# Designing a minibinder for a Myxococcia FHA domain protein

An arginine on an exposed strand marks this site on an FHA domain-containing protein from Myxococcia. The starting design, a 91-residue minibinder, lays one of its own strands alongside.

Target sequence, possibly one domain of the protein: MAPTMPPAQSSESQFPALAPSEDFEPRAKPGDADADSLVRRRLTRLPALEQVSGPGAPRHCPLESERTTLGRGDDADIRVESSGVSGRHLLLLRQGAEVLIEDLESRNGTYLNGLRVSRAVLKEGDSIMAGDAIFLFHEGD

Starting binder: GILELTVKITVEPRPNGRLPKILSVEVETDEGKLKGKPSAVEIDGKNYVNIQVLDKNGKLISFPIEIVSKKQTAKVLYDEDTNEYDYEIIQ

Folding the sequences together gives this model.
């Protein structure tokens, strides 16, 4: 049975793969329980996108809502000012403990770890590319 | 060279248009078992398990395998020189 998909993608420096972010140190010390510490812990528990390349990088984009849009448009929740990014490019949906990514019929496509997808369940360390913007997905903690 | 893998995939369909849940993926070569990072993805209306593994040189290999049943085994041939792959569902 012949495959219906393009050949496997080699990792070509554009997609940092499978590397956990070692830059997060979201730990509060014992006895440090004021409101600022609790707020910081809540934000670091959210799933998030870490933008590592493209306009606006670097930035940390926590997914605070059930639905988060990414795109070039003025009304996108994560706005990427790049001609390679559609006005409404992709949607992130929190579904219980999972986050689903969905391409919104973008002109240039949404790429997950180098694979063009219409929808996917995200896992820790996944690389998402829209135009020249690259994000790493973090499940949080 | 040519890397031969046997990939055993078990999934559970989910209601309301959700992508299938991946219950297990086992990737096996002549040299033993490899851990792959599986993802459920949809491409052009079809569902796949995208398998990511590291080869012995540390190169990341990614190959989608179409989901056609709850349990399936695929024999995968991957050409390390061209980065092309082919597979056959063998059960």
């Amino acid at each position: 049975m012949a495959p219906t998909m393009p050949p496997a993608q080699s990792s070509e420096s554009q997609f940092p793969a499978l590397a956990p972010s070692e830059d997060f140190e979201p730990r509060a010390k014992p006895g440090d329980a004021d409101a600022d510490s609790l707020v910081r812990r809540r934000l670091t528990r959210l799933p998030a996108l870490e933008q590592v390349s493209g306009p606006g990088a670097p930035r940390h984009c926590p997914l605070e809502s059930e639905r988060t849009t990414l795109g070039r448009g003025d009304d996108a929740d994560i706005r990427v000012e790049s001609s390679g990014v559609s006005g409404r490019h992709l949607l992130l949906l929190r579904q219980g403990a999972e986050v689903l990514i969905e391409d919104l019929e973008s002109r240039n496509g949404t790429y997950l770890n180098g694979l063009r997808v219409s929808r996917a369940v995200l896992k820790e360390g996944d690389s998402i590319m829209a135009g020249d913007a690259i994000f790493l997905f973090h499940e949080g903690d | 060279g040519i890397l031969e893998l046997t990939v055993k995939i078990t999934v559970e369909p989910r209601p309301n248009g959700r992508l299938p849940k991946i219950l297990s993926v086992e990737v096996e070569t002549d040299e033993g078992k490899l851990k792959g990072k599986p993802s459920a993805v949809e491409i052009d209306g079809k569902n796949y398990v995208n398998i990511q593994v590291l080869d012995k040189n540390g190169k990341l290999i990614s190959f989608p395998i179409e989901i056609v049943s709850k349990k399936q085994t695929a024999k995968v041939l991957y050409d390390e020189d061209t980065n092309e792959y082919d597979y056959e569902i063998i059960q």

All structures here are computed, and every verdict on binding comes from a prediction about the interface, not a measurement.

The binder's third strand pairs with the target's Ser118, Arg119 and Val121, while a binder loop reaches Glu98 and Leu100. Later strands meet Leu115 and the target's N-terminal stretch. Each candidate carries swaps in the binder and is compared with the current lead, initially the starting design.

## R14V and E84D

The binder's loop residue Arg14 forms a salt bridge with target Glu98, while Glu84 has no lasting contact. What happens with valine and aspartate in their places?

Predicted affinity is far lower. Neither new residue engages the target, so the lost charge pair is the likelier cause.

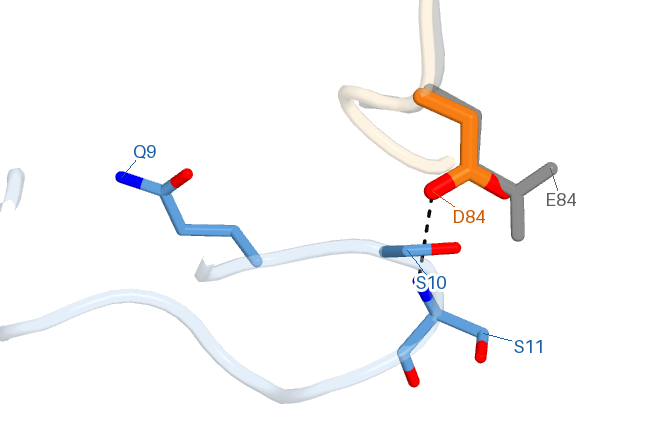
E84D near target Gln9, Ser10 and Ser11, with the old binder laid onto the new pose, the old side chain gray, the new orange and target residues blue. The close-ups each come from a single predicted structure, whose polar contacts are dashed; the text goes by what most predictions agree on, which may be fewer bonds.

## E42W and D44Y

Binder Glu42 pairs its backbone with target Ser118 and Arg119, hydrogen-bonds to Ser118 and forms a salt bridge with Arg119. Asp44 only grazes Ser118. How do two aromatics fare here?

The predicted effect is strongly negative, and no reliable pose emerges. Losing the acid and crowding the paired strands could both contribute.

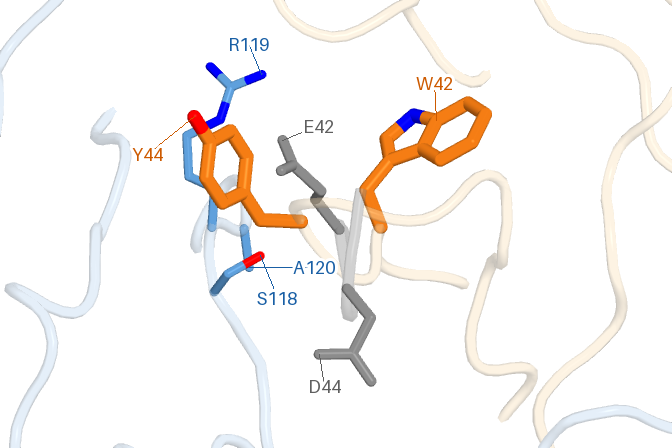
E42W and D44Y laid onto the earlier pose, beside target Ser118, Arg119 and Ala120.

## Y48R and N83H

Binder Tyr48 hydrogen-bonds to target Thr4 and rests on Met5; Asn83 brushes Pro7, Ala8 and Ser10. What do arginine and histidine bring?

Predicted affinity is about unchanged, and the lead stays. The pose shifts and Arg48 finds no steady partner, but His83 hydrogen-bonds to target Glu12 and lies against it. Binder Tyr85 and Asp86 also gain contact with target Pro6 and Met5, respectively, perhaps offsetting the loss.

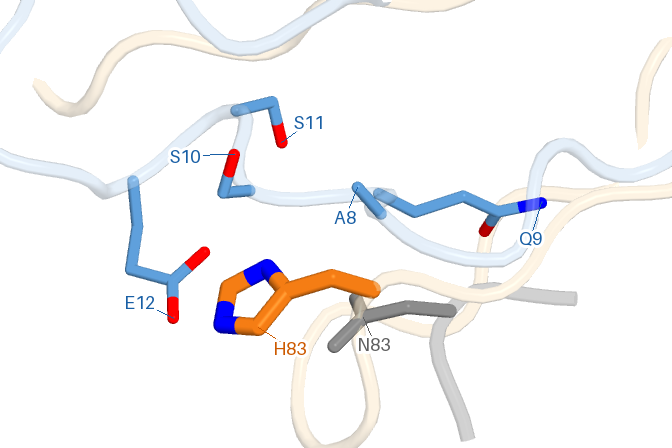
N83H with target residues Ala8 through Glu12.

## E42Y and D86S

Binder Glu42 faces target Arg119, and Asp86, on the seventh strand, skims Pro3. What follows from tyrosine and serine?

This candidate has lower predicted affinity. Tyr42 keeps the backbone pairing and lies against Arg119, but the salt bridge and other hydrogen bonds to Ser118 disappear; Ser86 holds no contact. A ring seems an incomplete substitute for the acid.

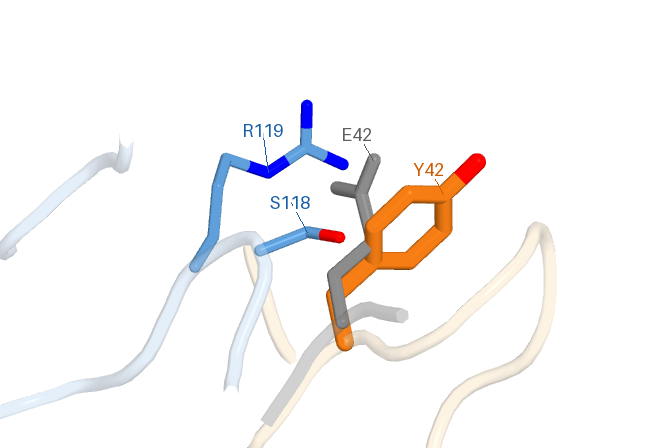
E42Y beside target Ser118 and Arg119.

## G17S and E66I

The backbone of binder Gly17, in a loop, hydrogen-bonds to target Arg119. Glu66 hardly reaches Thr4. What is the effect of serine and isoleucine?

Predicted affinity falls sharply, with no trustworthy pose. Glycine allows backbone shapes that serine resists, so the loop may be distorted, though E66I could share the blame.

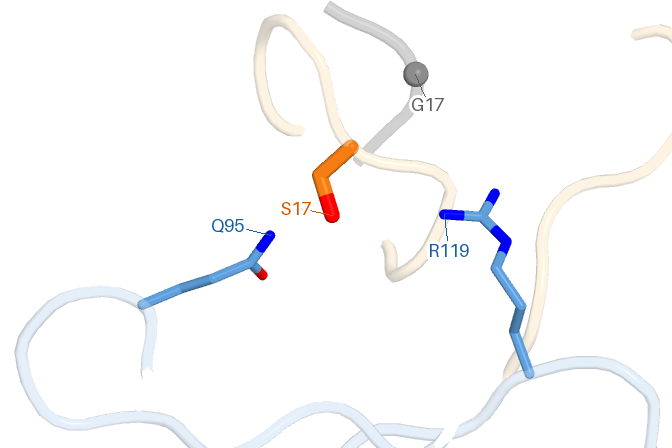
G17S laid onto the earlier pose, near target Gln95 and Arg119.

## R18Y and E42R

Binder Arg18 forms a salt bridge with target Glu98, as Glu42 does with Arg119. How does the interface respond to tyrosine and arginine?

A large negative effect is predicted, and the pose is uncertain. Tyrosine cannot supply the charge pair, and Arg42 would face another positive side chain.

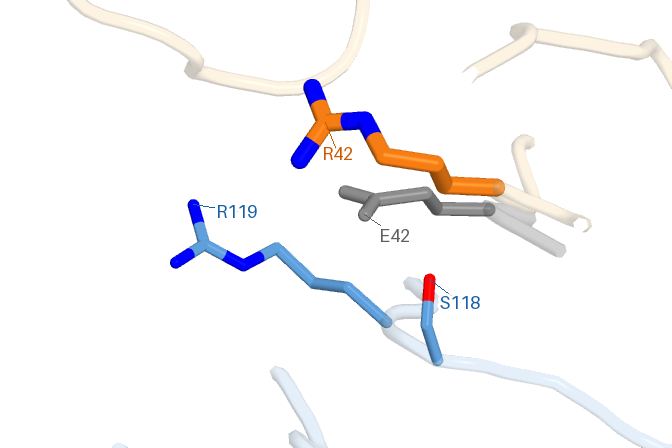
E42R with target Ser118 and Arg119.

## Y48R and N83M

Binder Tyr48, which touches target Thr4 and Met5, again becomes arginine. What if Asn83, lightly touching Pro7, Ala8 and Ser10, now becomes methionine?

Predicted affinity is much lower. The pose moves, Arg48 again lacks a partner, and Met83 merely grazes target Gln9. Only position 83 differs from the histidine candidate, suggesting that histidine's bond to Glu12 compensated for losing Tyr48.

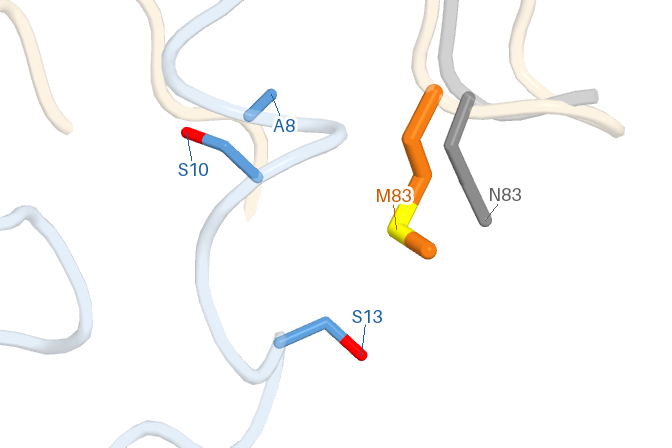
N83M near target Ala8, Ser10 and Ser13.

## L19G and N83V

Binder Leu19 nestles against target Leu100, Arg119, Ala120 and Val121, whereas Asn83 skims the N-terminal stretch. Where do glycine and valine leave the design?

They leave it with far lower predicted affinity and no dependable pose. Removing leucine's side chain probably uncovers a hydrophobic patch, although valine's part is untested alone.

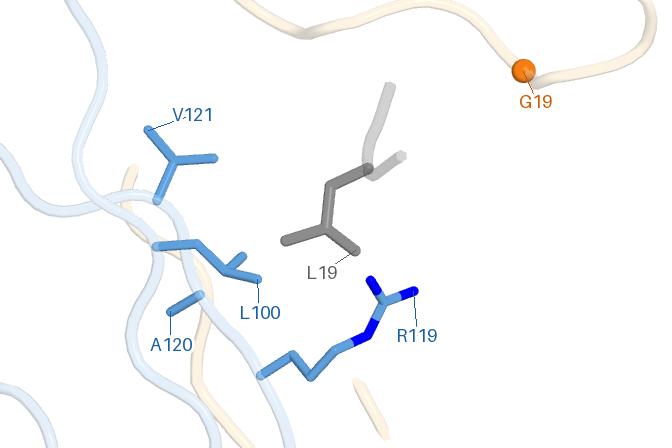
L19G laid onto the earlier pose, with target Leu100, Arg119, Ala120 and Val121.

## G36A and N83G

Binder Gly36, in the third strand, has no steady target contact, and Asn83 only brushes Pro7, Ala8 and Ser10. What do alanine and glycine do?

The predicted effect is positive, and this candidate becomes the current lead, carrying both swaps forward. Neither new residue holds onto the target, so contacts do not explain the gain. An effect on the binder's own fold is possible.

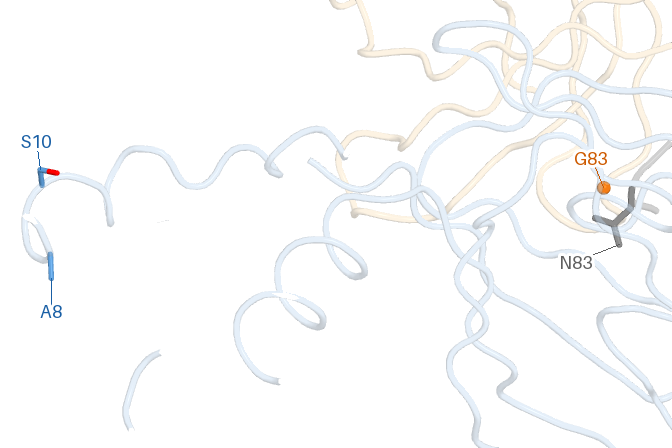
N83G near target Ala8 and Ser10.

## E42Q and N50K

Binder Glu42 retains its salt bridge to target Arg119, and Asn50, on the fourth strand, lies against Leu115. How do glutamine and lysine compare?

Predicted affinity drops far below the current lead's, and no convincing pose is found. Glutamine keeps glutamate's shape without its charge, while lysine brings charge to a hydrophobic neighbor. Either could be costly.

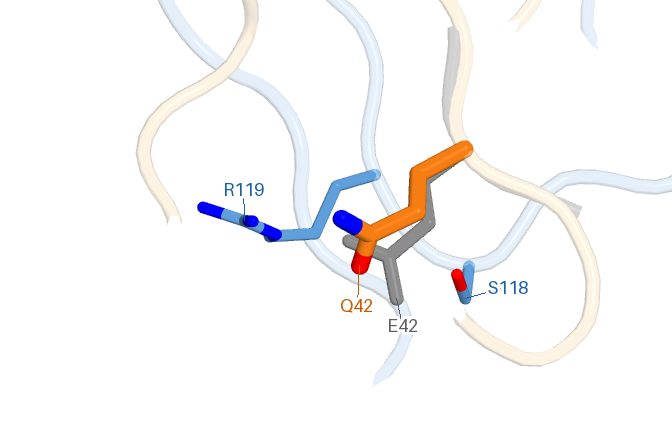
E42Q laid onto the earlier pose, beside target Ser118 and Arg119.

## L19V and I43F

Binder Leu19 covers the target patch around Leu100 and Val121, and Ile43 sits against Leu115 and Val117. What comes of a smaller hydrophobe at 19 and a larger one at 43?

The predicted effect is heavily negative. Val19 no longer reaches Leu100, and Phe43 meets Arg116 and Val117 in a shifted pose. Binder Val41 trades Ala120 for Leu115, while Gly17 and Arg18 lose their bonds to Arg119 and Glu98. Side-chain size apparently helps seat the loop.

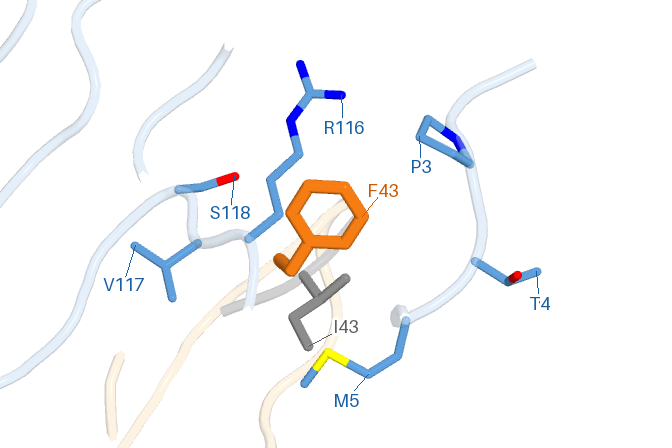
I43F with the old binder laid onto the new pose, near target Pro3 through Met5 and Arg116 through Ser118.

## R18L and E42K

Binder Arg18 and Glu42 pair with the opposite charges of target Glu98 and Arg119. What happens when they become leucine and lysine?

Much lower affinity is predicted. Lys42 preserves the backbone pairing, but neither salt bridge survives, and Leu18 just brushes target Gln95. Binder Leu19 also loses Leu100, and Ile43 loses Val117. Strand pairing alone seems insufficient.

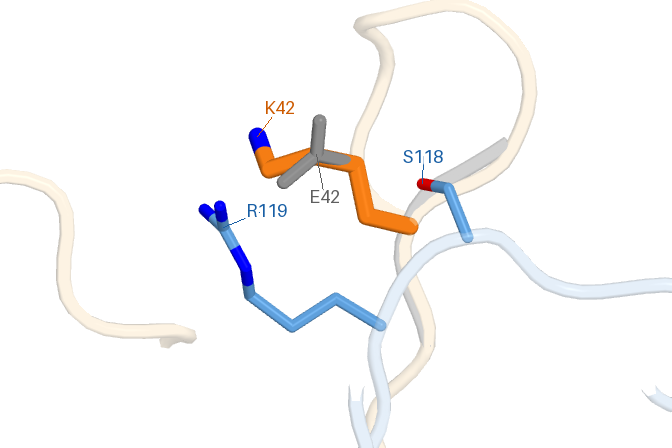
E42K beside target Ser118 and Arg119, with the old binder laid onto the new pose.

## L19N and P64V

Binder Leu19 rests on the target's Leu100 patch, and Pro64, in the fifth strand, touches Leu115. How do asparagine and valine perform?

The candidate has far lower predicted affinity and an unresolved pose. A polar amide is probably a poor match for the patch, and losing proline may also reshape the strand.

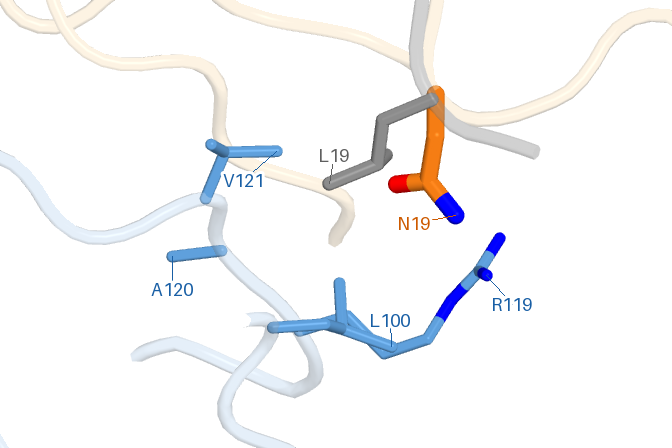
L19N laid onto the earlier pose, with target Leu100, Arg119, Ala120 and Val121.

## R14H and V41F

Binder Arg14 pairs with target Glu98, and Val41 sits against Val117 and Ala120. What do histidine and phenylalanine change?

Predicted affinity is sharply lower, and the binder cannot be placed with confidence. Histidine is shorter than arginine and mostly neutral, while phenylalanine may be too bulky beside the paired strands.

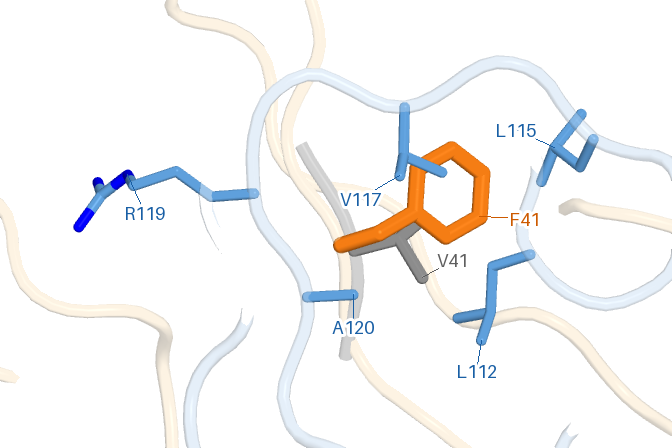
V41F laid onto the earlier pose, among target Leu112, Leu115, Val117, Arg119 and Ala120.

## K37R and N50F

Binder Lys37 hydrogen-bonds to the backbone of target Glu124 and forms a salt bridge with Asp126. Asn50 touches Leu115. What results from arginine and phenylalanine?

Predicted affinity is higher, and both swaps pass into a new current lead. Arg37 keeps lysine's bonds, though it nears the like charge of target Lys123. Phe50 spreads across Met5, Asn113 and Leu115. As the pose shifts, binder Ile43 and Pro64 gain Pro3, Tyr85 gains Ala2, and Ile43 leaves Val117. Broader hydrophobic cover plausibly helps, but neither swap is tested alone.

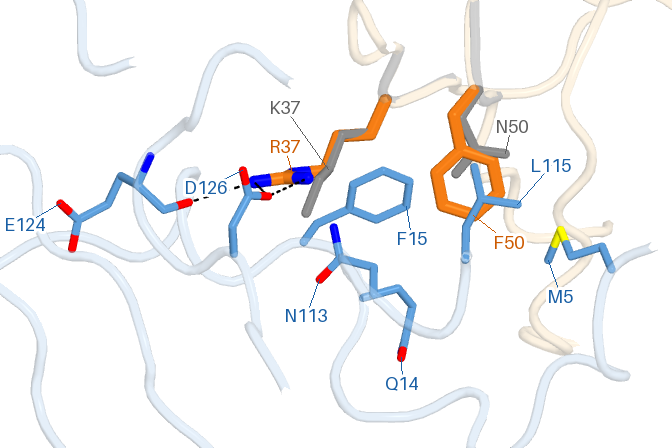
K37R and N50F with the old binder laid onto the new pose, near target Met5, Phe15, Asn113, Leu115, Glu124 and Asp126.

## R14N and L54Q

Binder Arg14 still pairs with target Glu98, and Leu54, in the fourth strand, lies against Phe15. How does a pair of amides fare?

The predicted effect is negative. Neither amide keeps a contact, and binder Gly17, Arg18 and Leu19 let go of Arg119, Glu98 and Leu100, respectively. Arg14 may help anchor the whole loop, though losing the Phe15 contact could matter too.

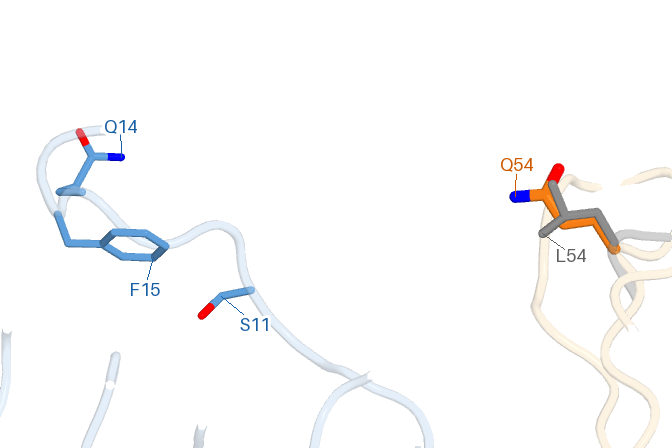
L54Q near target Ser11, Gln14 and Phe15.

## R37A and K59P

Binder Arg37 bonds to target Glu124 and Asp126 while lying close to Lys123; Lys59 has no lasting contact. What do alanine and proline do?

Predicted affinity is essentially level, so the current lead stands. Ala37 only grazes Lys123, and Pro59 makes no steady contact. In the shifted pose, binder Ser39 replaces Pro38 in hydrogen-bonding to Lys123, while Ile43 and Pro64 lose Pro3. The Asp126 salt bridge looks dispensable, perhaps because the nearby repulsion goes with it.

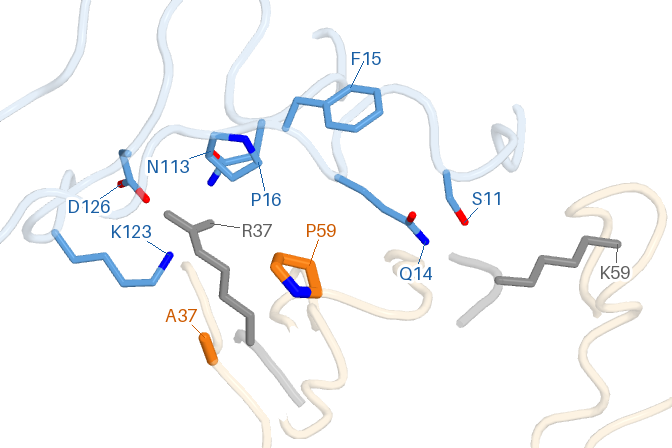
R37A and K59P with target residues including Phe15, Asn113, Lys123 and Asp126.

## What this target wants

The best design carries G36A, K37R, N50F and N83G. Its modelled interface is confident, and its predicted affinity is far higher than the starting design's.

Final binder: GILELTVKITVEPRPNGRLPKILSVEVETDEGKLKARPSAVEIDGKNYVFIQVLDKNGKLISFPIEIVSKKQTAKVLYDEDTGEYDYEIIQ

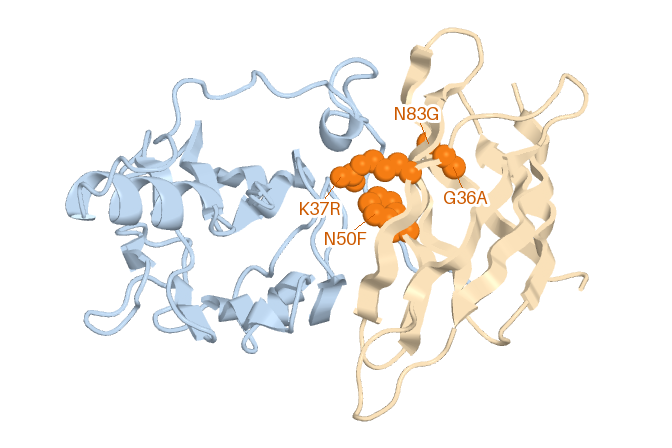
The final complex, with the target pale blue, the binder pale orange and side chains that differ from the start as orange spheres.

The predictions favor a binder strand paired with target Ser118, Arg119 and Val121, with glutamate at binder position 42 facing Arg119. In the binder's loop, they favor arginines at 14 and 18 for target Glu98, glycine at 17, and a full-length leucine at 19 reaching Leu100.

Around target Leu115 and Val117, they favor moderate hydrophobes at binder positions 41 and 43, proline at 64, and an aromatic ring at 50 that also reaches Met5. Leucine at 54 supplies a hydrophobic partner for target Phe15. Binder position 37 appears tolerant, and the gain accompanying Ala36 and Gly83 remains unexplained.

Because swaps come in pairs, these preferences are inferences. The predictions argue against neutralizing or reversing the charges facing Glu98 and Arg119, shrinking Leu19 or making it polar, adding bulky rings at positions 41 to 44, and placing a charge against Leu115.